Biochemist: The target is a YolD-like family protein, or possibly one domain of it: MPQQYVDIKRQIETQDYFYMPALSDEQIIEINVKLHHYSCMPSSCTIIYHNDHQLHEIDCVIEKIDEFNQEVQVRTCYNHEKLLLNFKFIVEIL

The starting design is an 85-residue minibinder: QNVYNKLSDKQKRKVDNIVKKGVRKLIKKHGAEDLFEALLERSVDQRFYEQLEKSGGKVSDKEIEKALKKALKRLDKALAKLAAQ

Predicted structure:
């Protein structure tokens, strides 16, 4: 009984807590400004991205912004892999 | 997201239309045409759902309009702050 309660509670908290981090309006505007900057002046950056209940640090170069699909196409610095990152899961750009 | 599932399809379309029009007005007002509209919509959507959750998850048209007006007002203030820098 206690183990089942803990597992259910953890699943609920993980699903709700990690699915959509609450950012301030100023934080979202800062992401917007940096996406514009790096789309015009490509250079390496680090994107903090939420996926599958985890935060990931992605060292990359931004290659393309698809505003219609709300995605950022990046190329990772580690192995030059192309990734598509959805706007709504970007937590921070360093 | 629980509140999102309570909205009717008609209400969802109304919300989307008000958000898009409101954000476009704010972009023009503040000269923010170089910012991605979709990310500003993210900010408005986030505040809108927070407001509805705080009011008990009620999704009447009146509560929806009240929450959208408040969310757009917050974005207006944030864009004004950026423009002043």
């Amino acid at each position: 009984m206690p183990q089942q309660y803990v597992d259910i509670k953890r699943q609920i908290e993980t699903q709700d807590y990690f699915y959509m981090p609450a950012l301030s309006d100023e934080q979202i505007i800062e992401i917007n400004v940096k996406l514009h900057h790096y789309s015009c002046m490509p250079s390496s950056c680090t994107i903090i991205y939420h996926n599958d209940h985890q935060l990931h640090e992605i060292d990359c170069v931004i290659e393309k912004i698809d505003e219609f699909n709300q995605e950022v196409q990046v190329r990772t610095c580690y192995n030059h892999e192309k990734l598509l990152l959805n706007f709504k899961f970007i937590v921070e750009i360093l | 997201q629980n509140v999102y599932n309570k909205l009717s399809d008609k209400q969802k379309r109304k919300v989307d239309n008000i958000v898009k029009k409101g954000v476009r007005k704010l972009i023009k007002k503040h000269g923010a045409e170089d910012l991605f509209e979709a990310l500003l919509e993210r900010s408005v959507d986030q505040r809108f759902y927070e407001q509805l959750e705080k009011s008990g998850g009620k999704v009447s048209d009146k509560e929806i309009e009240k929450a959208l007006k408040k969310a757009l007002k917050r974005l207006d203030k944030a864009l004004a702050k950026l423009a002043a820098q």

Where do they meet?

Structural biologist: Mainly along the target's helix from D25 to H36, plus nearby L23, I65, E67, Q70, F87 and K88. The binder covers this site with a loop and its second and third helices. The structures and every change in binding are predictions, not measurements. Each variant is built from, and compared with, the working design, meaning the best so far.

Biochemist: Binder R47, in helix 2, forms a salt bridge with target D25 and hydrogen-bonds to the target backbone at L23. Is R47→V likely to make the binder stickier?

Structural biologist: No, it's predicted to be less sticky. Valine only grazes target D25, and a short nonpolar side chain can replace neither polar link, which probably explains the loss.

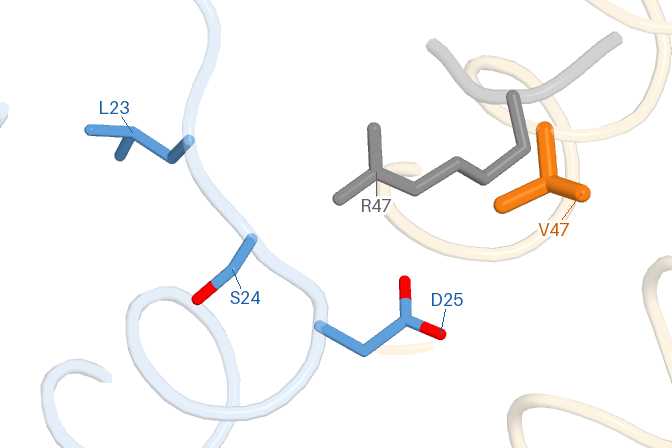
R47→V beside target L23, S24 and D25, with the old side chain gray, the new one orange and target residues blue. These views use one predicted model apiece and draw its polar contacts as dashes; the text follows the consensus of the predictions, so the two can differ.

Biochemist: What happens to binding if we go with F36→P?

Structural biologist: Binder F36, in the loop, rests against target N32, L35, H36, I65 and E67, and its backbone hydrogen-bonds to N32. Predicted binding gets much weaker, with no reliable placement on the target. Proline removes both the aromatic ring and the backbone NH, and either loss could matter.

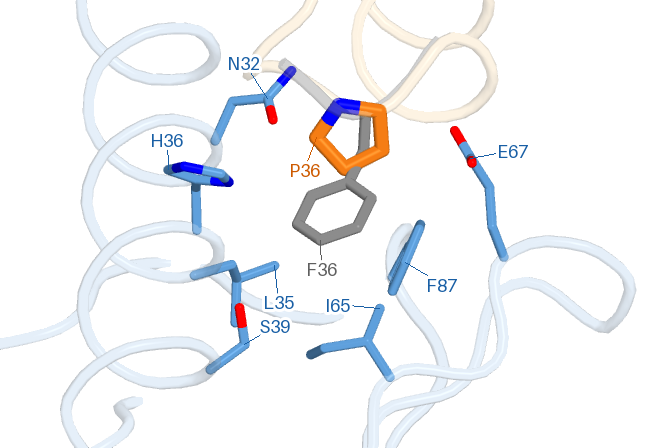
F36→P laid onto the earlier pose, near target N32, L35, H36 and I65.

Biochemist: What does R42→S do to affinity?

Structural biologist: Binder R42, in helix 2, lies against target K88 and hydrogen-bonds to the target backbone at F87, K88 and I90. The mutation sharply lowers predicted affinity and leaves the docking uncertain. Serine is probably too short to reach that patch.

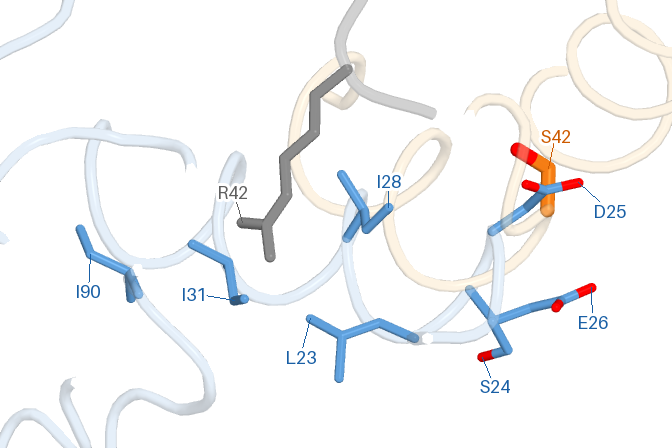
R42→S laid onto the earlier pose, with target L23, I28, I31 and I90.

Biochemist: Is R47→Y, replacing the binder's link to target L23 and D25, likely to make it stickier?

Structural biologist: No, the predicted grip is weaker. Tyrosine finds no lasting partner, perhaps because its rigid ring positions the hydroxyl poorly. Elsewhere, binder R74 leans onto target D25, while binder K81 loses its salt bridge to target E26.

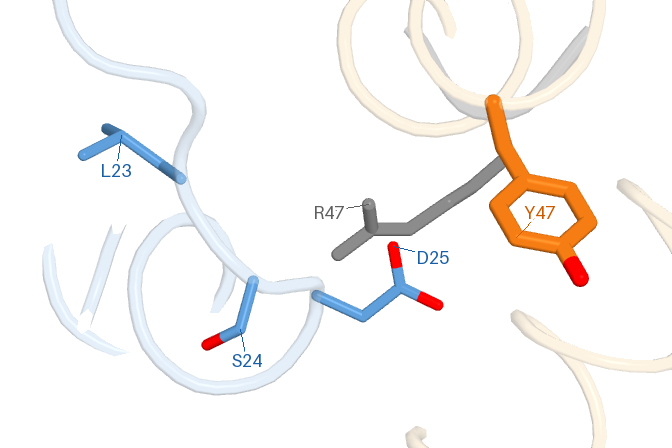
R47→Y beside target L23, S24 and D25.

Biochemist: Binder Q46, in helix 2, touches target A22 and hydrogen-bonds to the backbone of target L23. What happens with Q46→D?

Structural biologist: Modelled binding gets far weaker, and no trustworthy pose emerges. Aspartate is shorter, lacks the amide donor and brings negative charge toward an acidic stretch of the target, any of which might contribute.

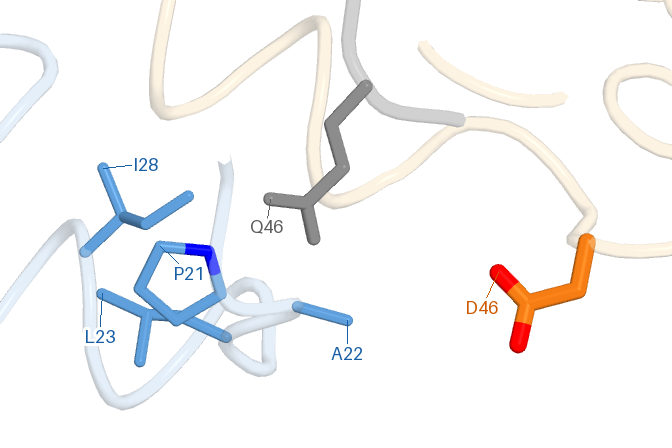
Q46→D laid onto the earlier pose, near target P21, A22, L23 and I28.

Biochemist: What does F36→E do to affinity, putting an acid where the binder's ring meets target L35 and I65?

Structural biologist: It lowers predicted affinity. The placement is unreliable, but a carboxylate seems ill suited to a hydrophobic patch bordered by target E67.

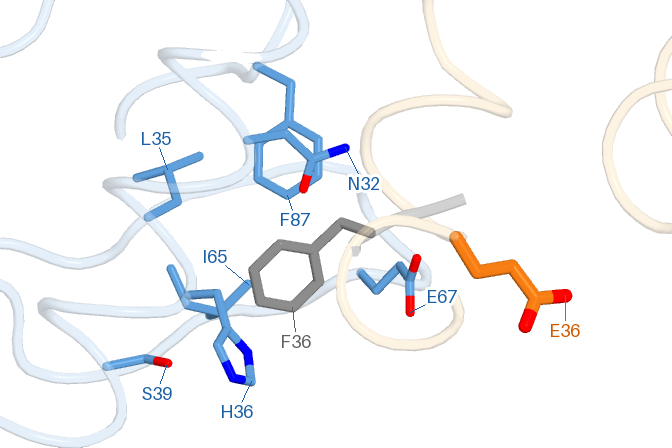
F36→E laid onto the earlier pose, near target L35, I65 and E67.

Biochemist: Is F36→V, which keeps a hydrophobic group at that same patch, likely to be stickier?

Structural biologist: No, it's predicted to be far less sticky, with no dependable arrangement of the pair. Hydrophobicity alone seems insufficient, since valine probably can't span the surface the ring covers.

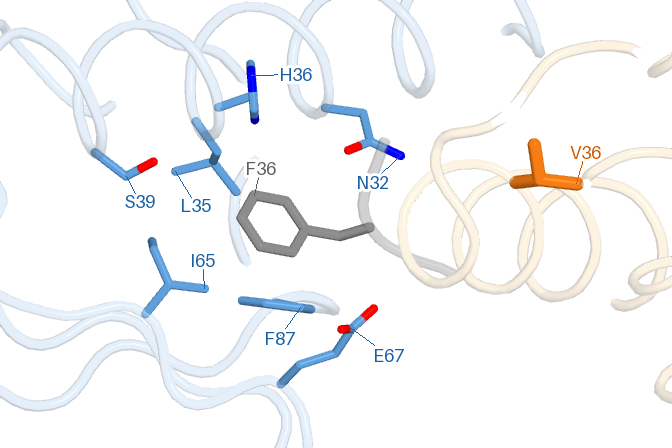
F36→V laid onto the earlier pose, near target L35, H36 and I65.

Biochemist: What happens if R47→N puts a neutral amide in place of the binder's salt bridge to target D25?

Structural biologist: Nothing really; predicted binding is roughly unchanged, so the working design keeps arginine. Asparagine hydrogen-bonds to target D25, suggesting that a polar link can serve without the charge. Binder L39 gains contact with target I31, while binder D34 and E37 lose their backbone hydrogen bonds to target H36 and E67.

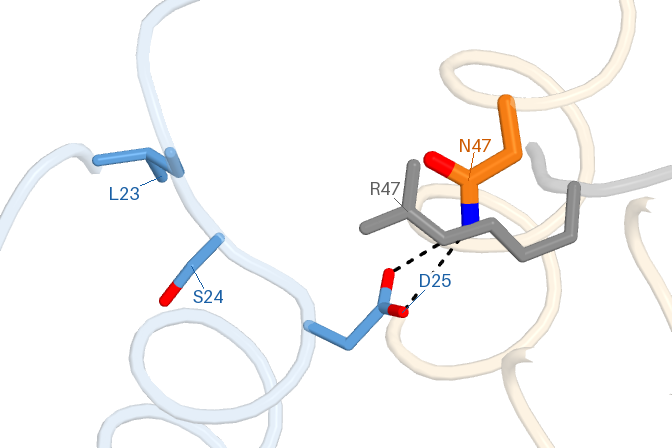
R47→N beside target L23, S24 and D25.

Biochemist: R42→D reverses the binder's charge where it bonds to the target backbone around K88. What does that do to affinity?

Structural biologist: It lowers computed affinity greatly, leaving no credible pose. A short acid can neither donate those hydrogen bonds nor offer much nonpolar surface, which may be why.

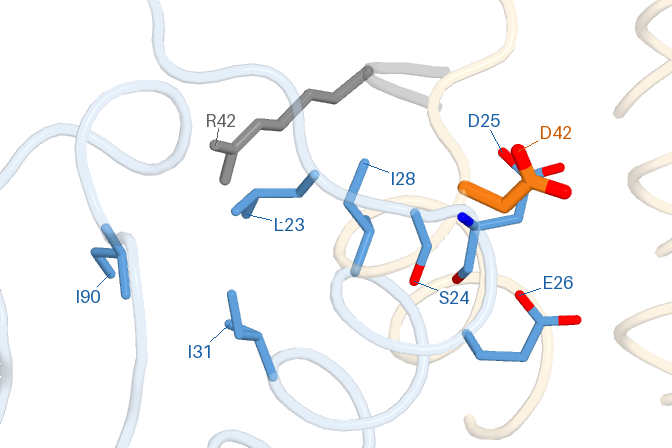
R42→D laid onto the earlier pose, with target D25, I28, I31 and I90.

Biochemist: Is R42→L likely to be stickier, with a hydrocarbon replacing the arginine that lies along target K88?

Structural biologist: No, it's expected to be much less sticky, and its position on the target is unresolved. In this design, leucine apparently can't make up for the lost hydrogen bonds.

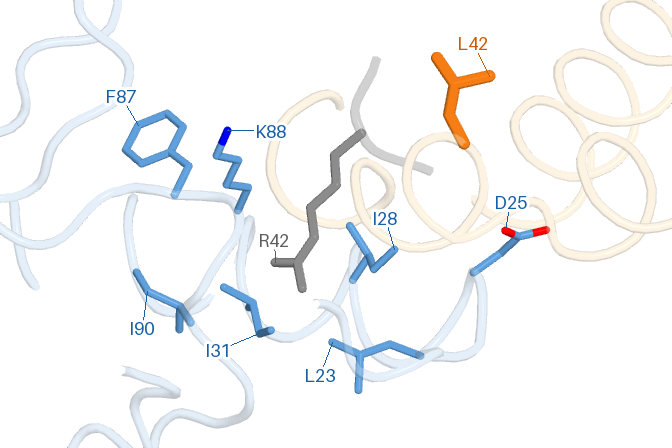
R42→L laid onto the earlier pose, with target F87, K88 and I90.

Biochemist: What happens with F36→W, enlarging the binder's ring against target L35, H36 and I65?

Structural biologist: Predicted binding gets much weaker. With no convincing pose the reason is tentative, but the indole may be too bulky for the space.

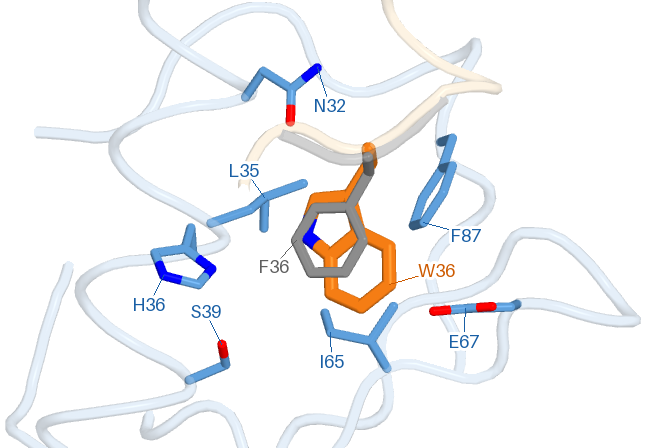
F36→W with target L35, H36, I65 and E67.

Biochemist: Binder L39, in helix 2, nestles against target N32 and F87. What does L39→F do to affinity?

Structural biologist: It lowers it in the prediction. The ring keeps those partners and adds target I28, I31 and L35, so the contacts don't explain the loss. Crowding is one possibility.

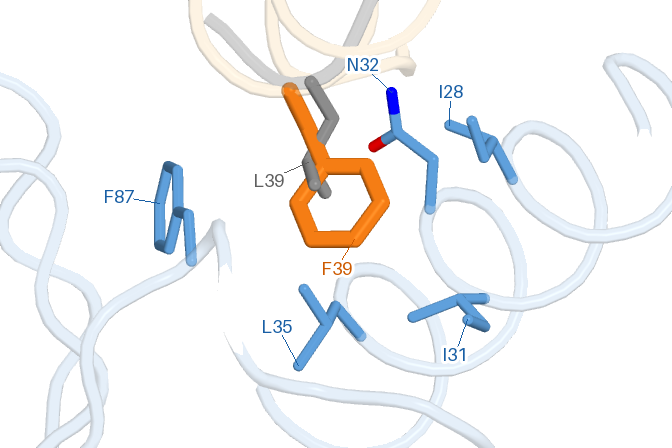
L39→F among target I28, I31, N32, L35 and F87.

Biochemist: Binder R74, in helix 3, also forms a salt bridge with target D25. Is R74→K likely to be stickier?

Structural biologist: No, predicted binding is about the same, and arginine stays. Lysine hardly reaches target D25, so this particular bridge seems to contribute little.

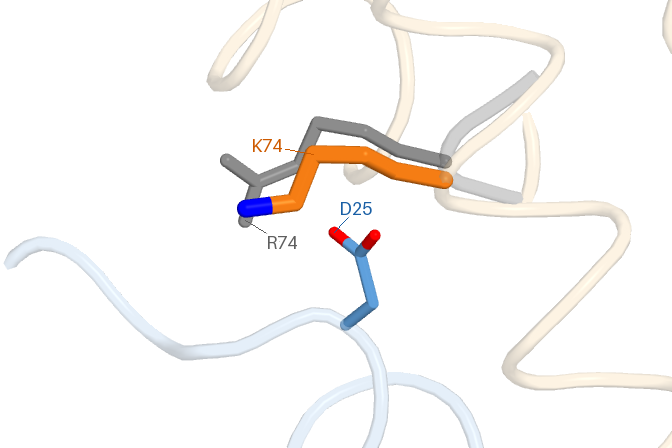
R74→K near target D25.

Biochemist: Binder S43, in helix 2, hydrogen-bonds to target D25 and touches target I28. What happens with S43→M?

Structural biologist: Predicted binding improves greatly, and this becomes the working design. Methionine lies across target D25, I28 and I29, and covering those isoleucines probably outweighs the lost hydrogen bond. Its neighbours adjust too: binder R42 gains a hydrogen bond to target Q70, binder F36 stops packing against target N32, and binder A38 leaves target Q70 and F87.

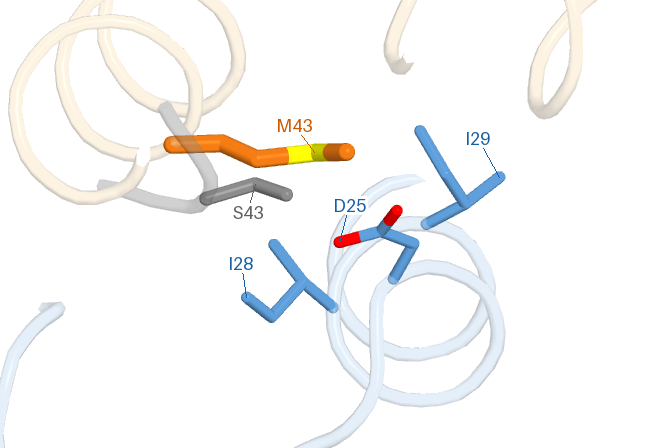
S43→M beside target D25, I28 and I29.

Biochemist: With M43 in the binder, what does R47→K do to affinity? It keeps the charge of the arginine that holds target L23 and D25.

Structural biologist: It lowers predicted affinity steeply. Lysine makes no stable contact and the binder shifts. Binder A38 and L39 gain some packing, but the hydrogen bonds from binder A38 and R42 to target E67 and Q70 disappear, as does binder L82's contact with target V33. Charge alone seems insufficient without a well-placed link to target D25.

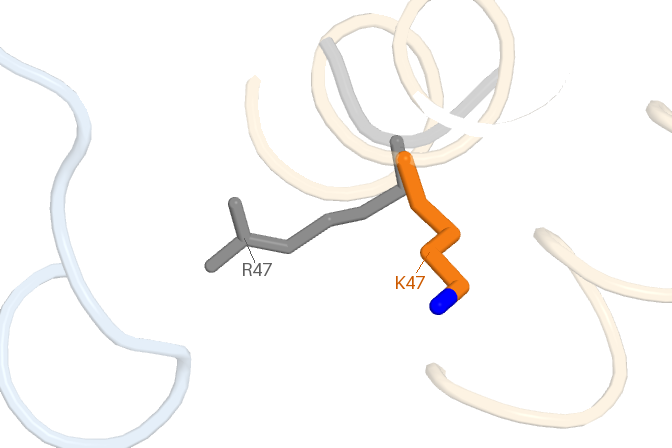
R47→K, with the old binder laid onto the new pose.

Biochemist: Is F36→Q likely to be stickier, swapping the binder's ring on target L35, H36, I65 and E67 for an amide?

Structural biologist: No, it's predicted to be far less sticky. Glutamine keeps the backbone bond to target N32 and touches target I65 and F87, but the pose moves. Despite new contacts elsewhere, including binder Y4 with target T14, the backbones of binder E37 and A38 let go of target E67. The ring may help hold that segment in register.

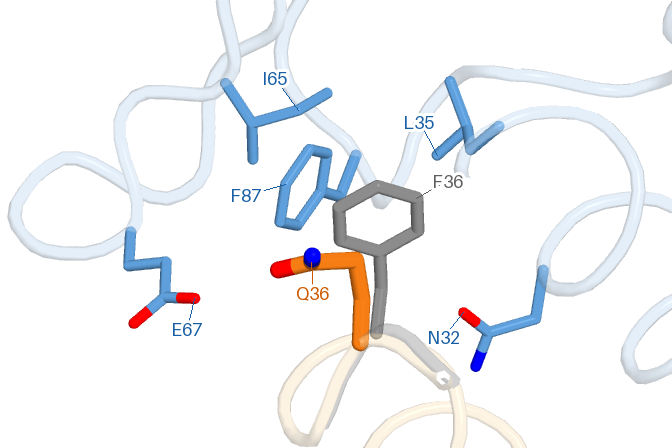
F36→Q near target N32, I65, E67 and F87, with the old binder laid onto the new pose.

Biochemist: What happens if F36→T replaces that ring on target L35 and I65 with a small, branched side chain?

Structural biologist: Computed binding gets far weaker. Threonine keeps the backbone bond to target N32 and meets target E67 and F87 in a shifted pose. Binder A78 reaches target I29, but binder A38 loses its bond to target E67. Threonine probably fills too little of the ring's space.

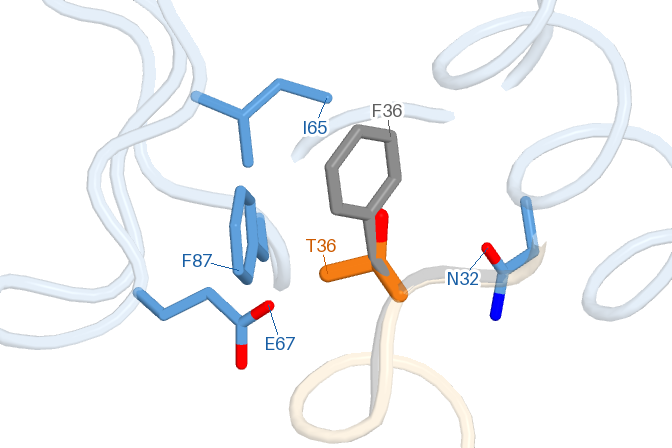
F36→T near target N32, I65, E67 and F87, with the old binder laid onto the new pose.

Biochemist: In the working design, binder R42 hydrogen-bonds to target Q70 and rests on target K88. What does R42→I do to affinity?

Structural biologist: It raises predicted affinity, and the mutation is kept. Isoleucine sits against target Q70, F87 and K88, while binder M43 loses touch with target I29. Snug nonpolar packing may replace the hydrogen bond. Leucine's poor showing comes from a design without M43, so the difference could reflect side-chain shape, the neighbouring methionine or both.

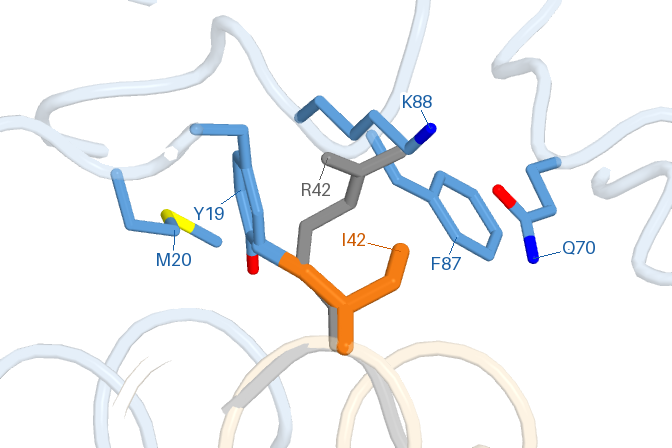
R42→I near target Q70, F87 and K88, with the old binder laid onto the new pose.

Biochemist: Which design is best overall?

Structural biologist: The one carrying R42→I/S43→M. It has a confidently modelled interface and is predicted to bind far better than the start: QNVYNKLSDKQKRKVDNIVKKGVRKLIKKHGAEDLFEALLEIMVDQRFYEQLEKSGGKVSDKEIEKALKKALKRLDKALAKLAAQ

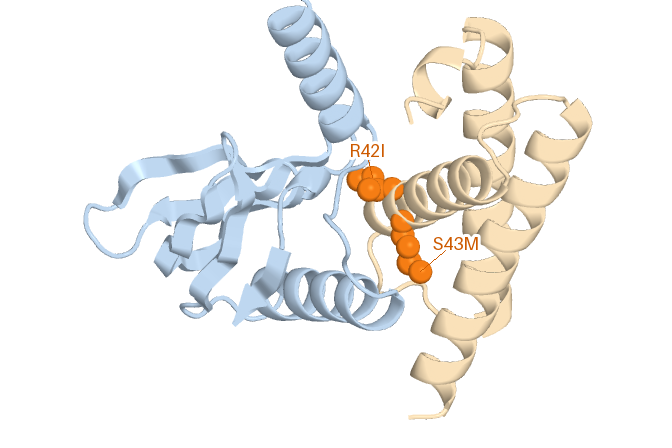
The final complex, with the target pale blue, the binder pale orange and the side chains of R42→I/S43→M as orange spheres.

Biochemist: So what does this target want from a binder?

Structural biologist: The predictions favor closely fitted hydrophobic side chains with polar links at the edges. Binder position 36 prefers phenylalanine against target L35, H36 and I65; smaller, larger, polar and acidic replacements all fare worse. Binder position 39 prefers leucine to phenylalanine, and position 43 favors methionine over target I28. Alongside that methionine, binder position 42 favors isoleucine against target F87 and K88. Without it, arginine far outperforms serine, aspartate and leucine.

At the edge, the predictions favor a side chain at binder position 47 that actually bonds to target D25: arginine or, in the starting design at least, asparagine. Binder position 74 tolerates lysine. They argue against aspartate at binder position 46, against valine, tyrosine or lysine at 47, and against assuming that extra contacts or a conserved charge make a better fit.